The target is a bacterial tRNA/rRNA methyltransferase SpoU type domain-containing protein.

Target sequence: MPIAILLHNIRSAHNVGSIFRTADAAGVAKIYLCGYTPVPIDRFGRPQKEIAKTALGAERSLPWEYFKSPVPLISKLSAGGGSSSGGKKQKWGIVGVEQDRRSRDYRKYRVKAPTLFIFGNEVRGLSHELRAKCDVLIEIPMHGKKESLNVSVAAGIVLFQMLANSH

Starting minibinder sequence: QITIPAKELRDIYEEAGKDADNLNEILDVLFQALLELNKGGEVELSYDAETDKVTVSLTDKSITAEQIKEYFEKQLQ

The predicted pose of the binder on its target:
Amino acid sequence: MPIAILLHNIRSAHNVGSIFRTADAAGVAKIYLCGYTPVPIDRFGRPQKEIAKTALGAERSLPWEYFKSPVPLISKLSAGGGSSSGGKKQKWGIVGVEQDRRSRDYRKYRVKAPTLFIFGNEVRGLSHELRAKCDVLIEIPMHGKKESLNVSVAAGIVLFQMLANSH
Amino acid sequence: QITIPAKELRDIYEEAGKDADNLNEILDVLFQALLELNKGGEVELSYDAETDKVTVSLTDKSITAEQIKEYFEKQLQ
Repeated sequence: MPIAILLHNIRSAHNVGSIFRTADAAGVAKIYLCGYTPVPIDRFGRPQKEIAKTALGAERSLPWEYFKSPVPLISKLSAGGGSSSGGKKQKWGIVGVEQDRRSRDYRKYRVKAPTLFIFGNEVRGLSHELRAKCDVLIEIPMHGKKESLNVSVAAGIVLFQMLANSH
Repeated sequence: QITIPAKELRDIYEEAGKDADNLNEILDVLFQALLELNKGGEVELSYDAETDKVTVSLTDKSITAEQIKEYFEKQLQ
């Protein structure tokens, strides 16, 4: 079961690079970069310096694509059009990672199909519109005074849990 | 759906005397050109790192790749 991630409007190149490294280590199949999220190449197609500092080469080994809007990508994967390399067309689960009243504890979620996990902006999280396009929302329960984690940390927690469970 | 090699967009950007730190800057100018050319209709823009190609979908199906490149260049002036 391939797991891919979508980074929507991540502002920090440092966070993008950290997520690339984490995703590579966890065994993520592909990263989708959307909206304002910086892409890991410069105008000449060479490694973008700020992302490279934290990605440490993962941006060259892990497949990625850029979409201005997440909507066409989500529509394609939900319709079963995104998984061509395995030879079968299969509908993808669309899972948003966000603190929300509707969110399930991430520890209780089990990957049963190809799944796209969506991570949002460092300050605003996932937009209301984008949350509505997710099949499921999951969250990391908070027990202290902080209401959220750094997005690269949240990605590490979620991805290693999900990929450990898919063995 | 229209596919344009990213190299062609980079060449136009460089010929306009512009310098960019990352591909995002080129894609942002392209997106603005597409919004103007498609007269406020929906615009889809993606980039595939494996092929180094930009894919564009516009509601106005009469728009050509050459018109897109002309408007892209216009946005740089």

All structures and effects on binding described here are computed predictions, not measurements.

The first mutant makes two changes to the starting binder, R10K and A20P. Arg10, in helix 1, lies against target Arg43 and Phe44 and hydrogen-bonds to the Arg43 backbone, while Ala20, in a loop, touches the same arginine. The pair is predicted to diminish binding sharply. No reliable bound arrangement emerges, so new contacts cannot be assigned. Lysine may fail to reproduce arginine's hydrogen bonding, or proline may distort the loop.

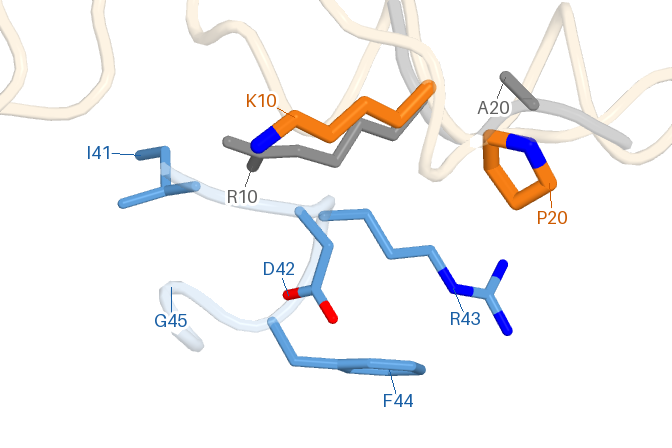
Close-up of R10K and A20P with target Ile41 to Gly45, showing old side chains in gray, new ones in orange and target residues in blue. Dashes in these pictures mark polar contacts in a single prediction; the discussion ignores those that don't recur across predictions.

A20P is next combined with F31I. Ala20 rests on target Arg43, and Phe31, in helix 2, rests on target Lys68. This mutant is also predicted to diminish binding greatly, and its position on the target is uncertain. The shared proline is a plausible cause, although it is never tested alone.

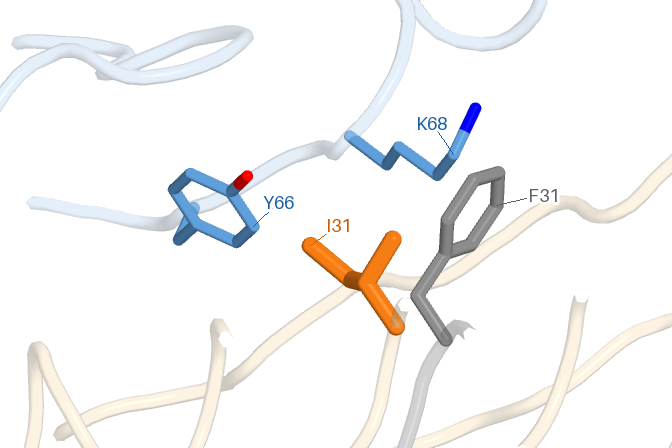
Close-up of F31I with target Tyr66 and Lys68.

L45W and D48R both alter strand 2 of the binder. Leu45 forms a backbone hydrogen bond with the backbone of target Lys68, and Asp48 touches the like-charged target Glu65. Together the changes are predicted to diminish binding severely, leaving no well-defined complex. Arginine should in principle complement the glutamate, so either the bulky tryptophan outweighs that benefit or arginine itself fits poorly.

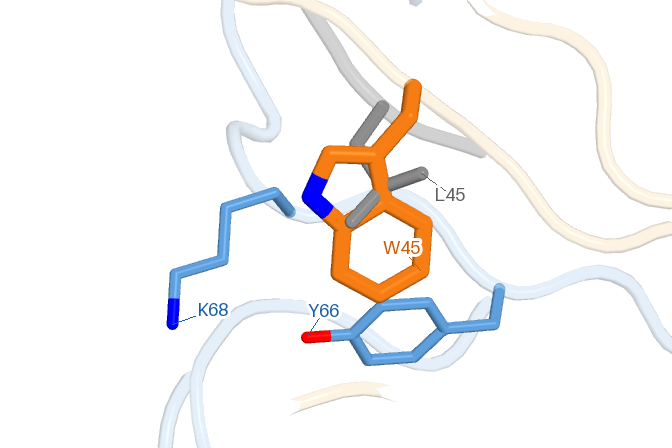
Close-up of L45W with target Tyr66 and Lys68.

Another mutant pairs D19E with L45E. Asp19, in the loop before helix 2, lies against target Arg43 and forms a salt bridge with it, while Leu45 pairs with target Lys68 through the backbone. Predicted binding is essentially unchanged, and the starting design remains the current lead. Glu19 touches the arginine without the salt bridge, and Glu45 keeps the backbone bond. Binder Asn22 takes over from Asn24 against target Pro38, and also contacts target Val39 and hydrogen-bonds to its backbone. These gains and losses may cancel.

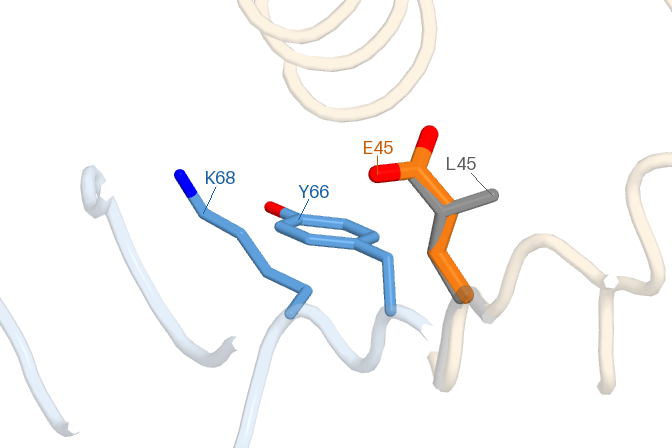
Close-up of L45E with target Tyr66 and Lys68.

D19E is then made alone, lengthening the acidic side chain that pairs with target Arg43. It is predicted to boost binding, and this mutant becomes the current lead. Glu19 only grazes the arginine, but binder Arg10 now reaches target Gly45. Binder Asn22 again replaces Asn24 at target Pro38 and bonds to the backbone of target Val39. The benefit may therefore come from a resettling of the loop. Comparison with the preceding mutant suggests that L45E offsets this gain.

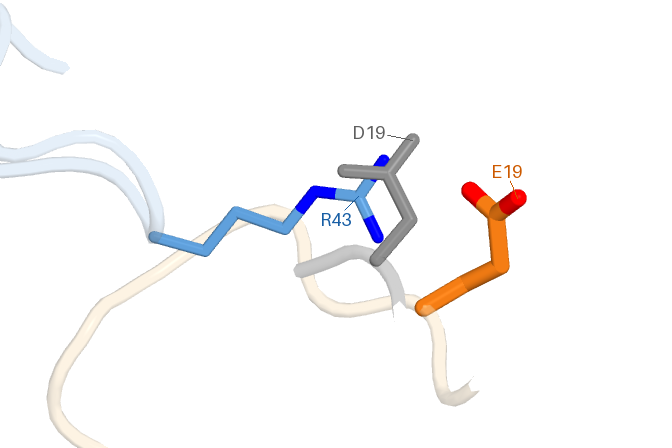
Close-up of D19E with target Arg43.

E14I and E50Q each remove a negative charge from the current lead. Glu14, in helix 1, makes marginal contact with target Phe44, and the loop residue Glu50 has no consistent partner on the target. The combination is predicted to boost binding, and both changes are carried forward. Ile14 settles against target Arg43 and Phe44, and Gln50 meets target Pro63. Among other adjustments, binder Ala20 replaces Lys18 in making a backbone hydrogen bond to target Arg43. Isoleucine plausibly suits the phenyl ring and the aliphatic stem of the arginine, although the contributions of the two changes are not separated.

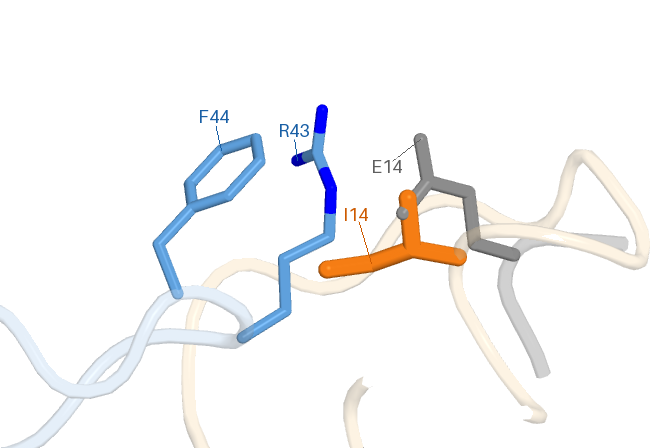
Close-up of E14I with target Arg43 and Phe44.

L23F and N24V change neighboring residues in helix 2. Leu23 contacts target Ile41 and shares a backbone hydrogen bond with it, while Asn24 touches target Pro38 and bonds to the backbone of target Val39. This mutant is predicted to boost binding and takes over as the current lead. Phe23 keeps both interactions with the isoleucine and extends to target Val39, and Val24 nestles among target Tyr36, Thr37, Val39 and Tyr66. The backbone of binder Asp21 gains a hydrogen bond to target Gln48, and binder Asn22 and Tyr47 pick up target Val39 and Ile41, respectively. Fuller hydrophobic coverage of this largely nonpolar patch is the likely explanation.

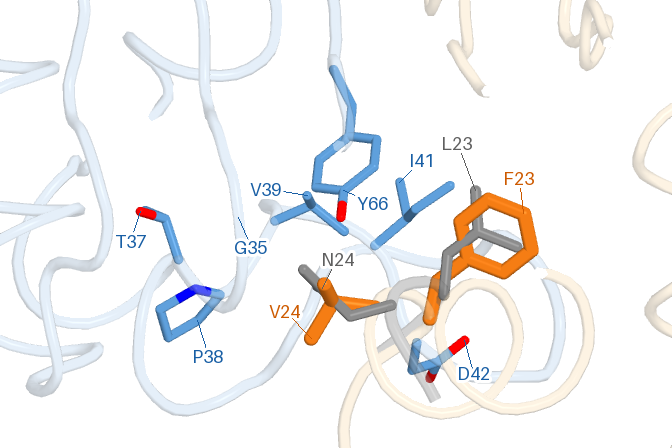
Close-up of L23F and N24V with target residues including Thr37, Val39, Ile41 and Tyr66.

The next changes are I14V and I26K. Ile14 covers target Arg43 and Phe44, and Ile26, in helix 2, also leans on that arginine. The pair is predicted to diminish binding sharply. The binder shifts, neither new residue holds a stable target contact, and the loop loses polar links to target Arg43 and Gln48. Valine may be too short to reach, and lysine may be repelled by the arginine.

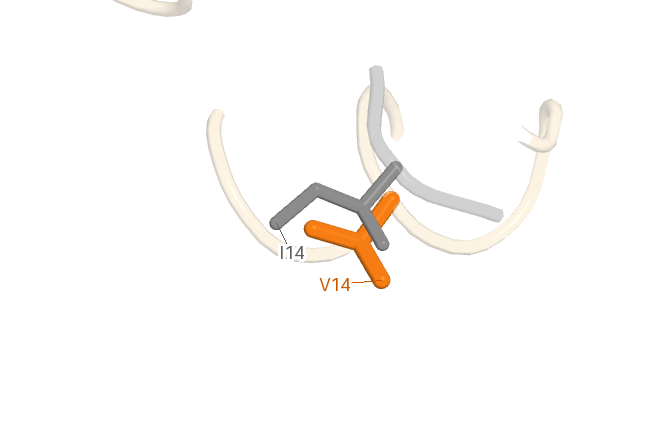
Close-up of I14V, with the earlier binder superimposed on the mutant's pose and no target residue near enough to be drawn.

E19N and Q50L affect separate loops. In the current lead, Glu19 has come to form a salt bridge with target Arg43, and Gln50 only brushes target Pro63. Binding is predicted to stay much the same, so neither change is kept. Asn19 hydrogen-bonds to the arginine through its backbone, Leu50 finds no lasting contact, and binder Asp21 loses its bond to target Gln48. The new backbone bond may compensate for the salt bridge.

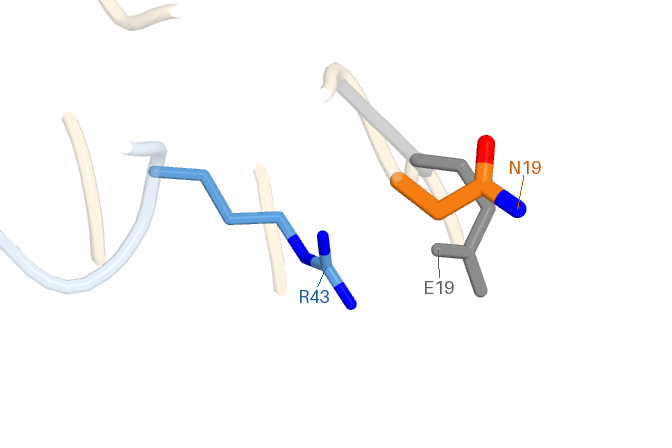
Close-up of E19N with target Arg43.

R10I is tested together with F31E. Arg10 spans target Arg43, Phe44 and Gly45, while Phe31 lies along target Lys68. These changes are predicted to diminish binding. Ile10 reaches only the phenylalanine, and binder Val24 loses target Tyr36 and Val39. Glu31 keeps contact with the lysine and adds a salt bridge, which apparently does not make up for the lost packing.

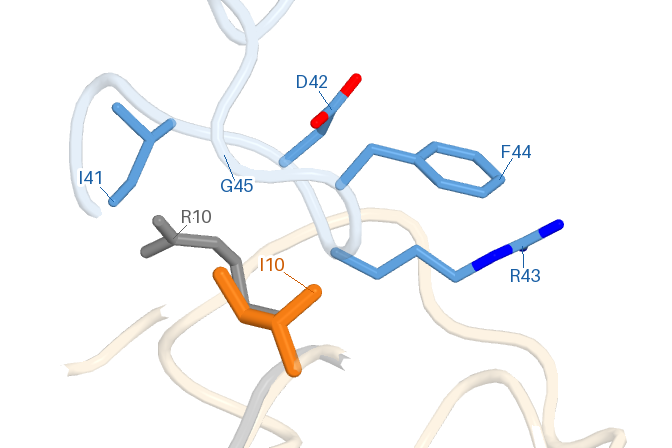
Close-up of R10I with target Ile41 to Gly45.

The single change E19L replaces the glutamate that pairs with target Arg43 by a nonpolar residue. It is predicted to leave binding about where it was and is not adopted. Like Asn19, Leu19 bonds to the arginine through its backbone. Binder Leu45 gains packing against target Lys68, while binder Asp21 releases target Gln48. A charge at position 19 thus appears dispensable in the current lead.

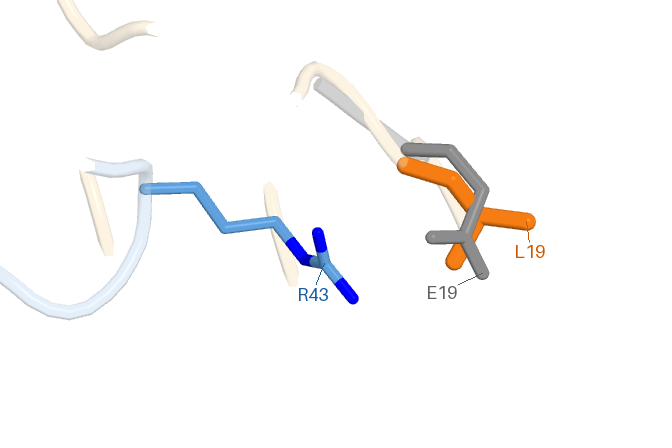
Close-up of E19L with target Arg43.

F23L and F31Y alter two aromatic residues of helix 2. Phe23 sits against target Val39 and Ile41, and Phe31 against target Lys68. The mutant is predicted to diminish binding. Both new residues keep those partners, but binder Val24 loses target Val39, binder Tyr47 loses target Ile41, and the salt bridge from binder Glu19 opens. The larger ring at position 23 may help hold its neighbors against the target.

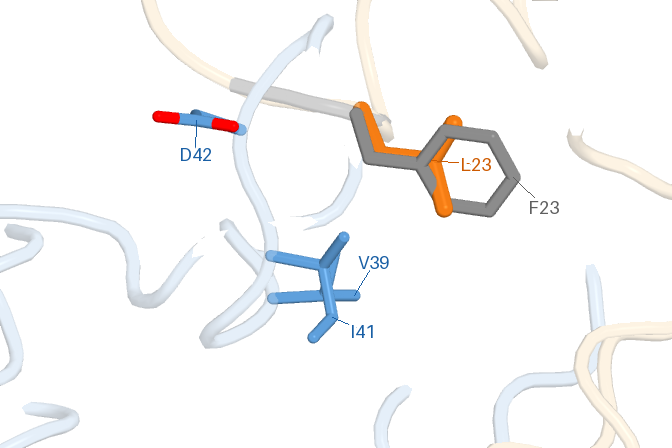
Close-up of F23L with target Val39, Ile41 and Asp42.

F31Y is then paired with E73A. Phe31 contacts target Lys68, whereas Glu73, in helix 3, has no regular contact with the target. No appreciable effect on binding is predicted, and the current lead stands. Tyr31 lies on the lysine as phenylalanine does, and Ala73 stays out of the interface. Tyrosine therefore seems tolerated, which points to F23L as the likelier cause of the preceding loss.

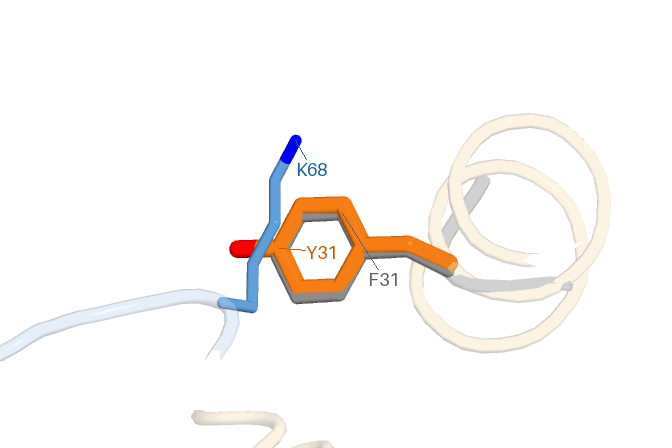
Close-up of F31Y with target Lys68.

Another mutant combines F31E with S46T. Phe31 rests on target Lys68, and Ser46, in strand 2, on target Phe67. Together they are predicted to diminish binding. Thr46 keeps its contact and Glu31 again forms a salt bridge with the lysine, while binder Glu19 loses its own with target Arg43. Both mutants carrying Glu31 fall behind, suggesting that a ring against the lysine's hydrocarbon chain is worth more than an ion pair, though neither isolates the change.

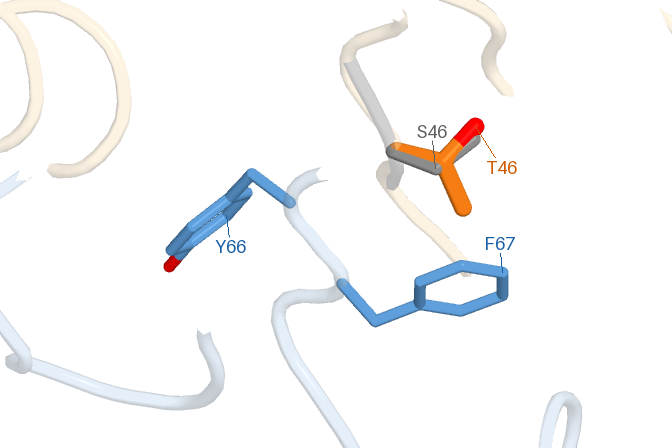
Close-up of S46T with target Tyr66 and Phe67.

K18Q and A20E make the loop before helix 2 more negative. Lys18 scarcely reaches target Arg43, and Ala20 hydrogen-bonds to it through the backbone. Predicted binding holds level, and the changes are not retained. Both new residues merely skim the arginine, which gains contact with binder Tyr13 and trades its salt bridge with binder Glu19 for a bond to that residue's backbone. Binder Asp21 loses its bond to target Gln48 and approaches the like-charged target Asp42. The loop seems to exchange interactions without net benefit.

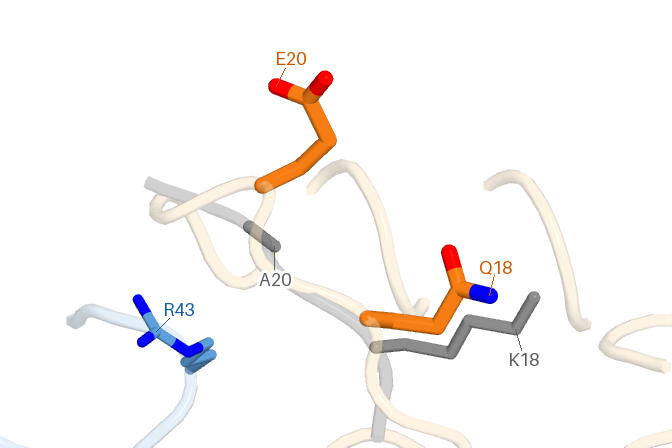
Close-up of K18Q and A20E with target Arg43.

K18E and N22L fall in the same loop. Lys18 is at the fringe of target Arg43, while Asn22 contacts target Pro38, Val39 and Gln48 and hydrogen-bonds to the valine's backbone. This pair is predicted to diminish binding greatly. Glu18 remains peripheral, and Leu22 retains only the glutamine contact. Binder Ile14 loses its packing on target Arg43, and binder Glu19 and Asp21 lose their polar links. Leucine cannot replace the hydrogen bond of the asparagine amide, which may anchor the loop, although the charge reversal could also contribute.

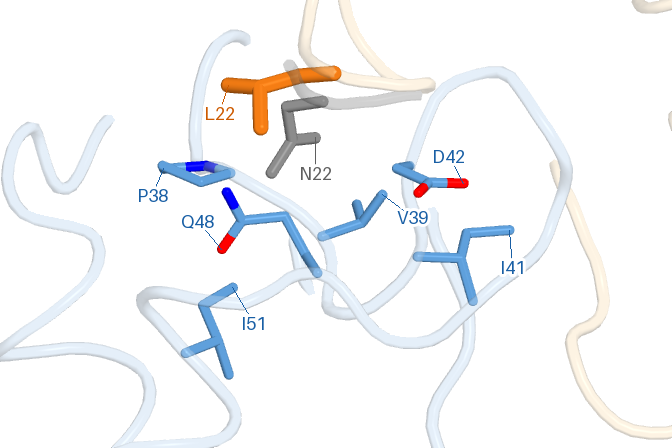
Close-up of N22L with target residues including Pro38, Val39 and Gln48.

N22I and L27I place isoleucine at two sites. Asn22 bonds to the backbone of target Val39 and touches target Pro38, Val39 and Gln48, while Leu27, in helix 2, meets target Tyr66. Here too the changes are predicted to diminish binding sharply. Both isoleucines keep the packing partners, but the hydrogen bond disappears and binder Val24 loses target Tyr36. That bond is missing with either replacement of Asn22, which supports an anchoring role without excluding an effect of L27I.

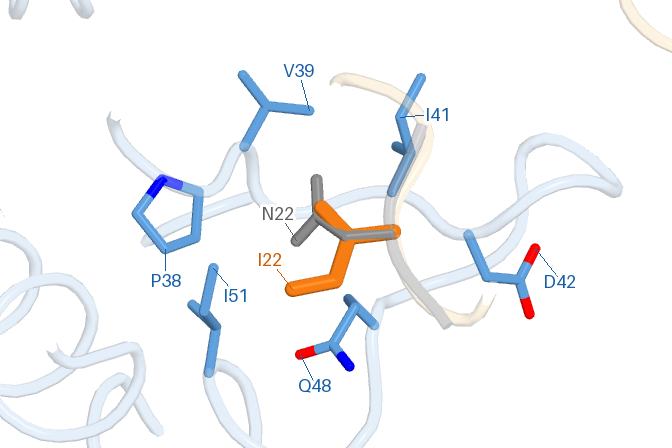
Close-up of N22I with target residues including Pro38, Val39 and Gln48.

The best design overall carries E14I, D19E, L23F, N24V and E50Q, which together are predicted to boost binding greatly over the starting design.

Final minibinder sequence: QITIPAKELRDIYIEAGKEADNFVEILDVLFQALLELNKGGEVELSYDAQTDKVTVSLTDKSITAEQIKEYFEKQLQ

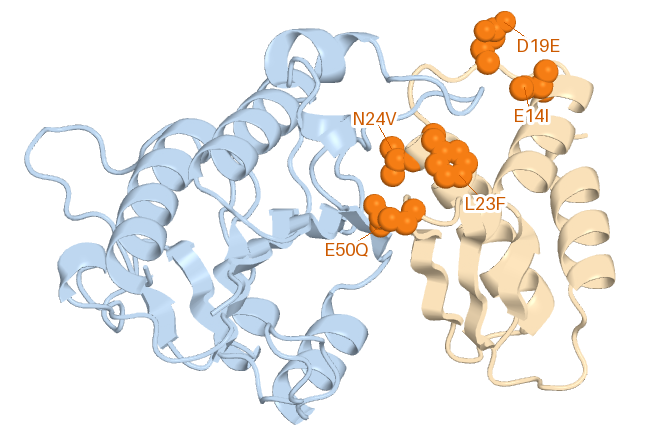
The whole final complex, with the target in pale blue, the binder in pale orange and the side chains that differ from the start as orange spheres.

The predictions favor a binder that engages both the target loop from Tyr36 to Gln48 and the target strand region from Trp64 to Lys68. Around target Arg43 and Phe44, they favor a long arginine at binder position 10 and hydrophobic isoleucines at 14 and 26. Along target Tyr36 to Ile41, they favor a hydrogen-bonding asparagine at binder position 22, an aromatic residue at 23 and a compact nonpolar one at 24. Binder Leu45, Tyr47 and Ala49 pair with the target strand region through their backbones. They are supported by binder Leu27 on target Tyr66, and by binder Asp28 and a phenylalanine or tyrosine at 31 beside target Lys68. Binder positions 19 and 50 appear permissive in the final design.

Because the unfavorable changes all come in pairs, what to avoid is less certain. The predictions argue against proline at binder position 20, nonpolar replacements at 22, smaller side chains at 10, 14 or 23, a positive charge at 26, glutamate at 31 or 45, and tryptophan at 45 combined with arginine at 48. Overall, they favor close nonpolar packing and hydrogen bonds to the target backbone over additional salt bridges.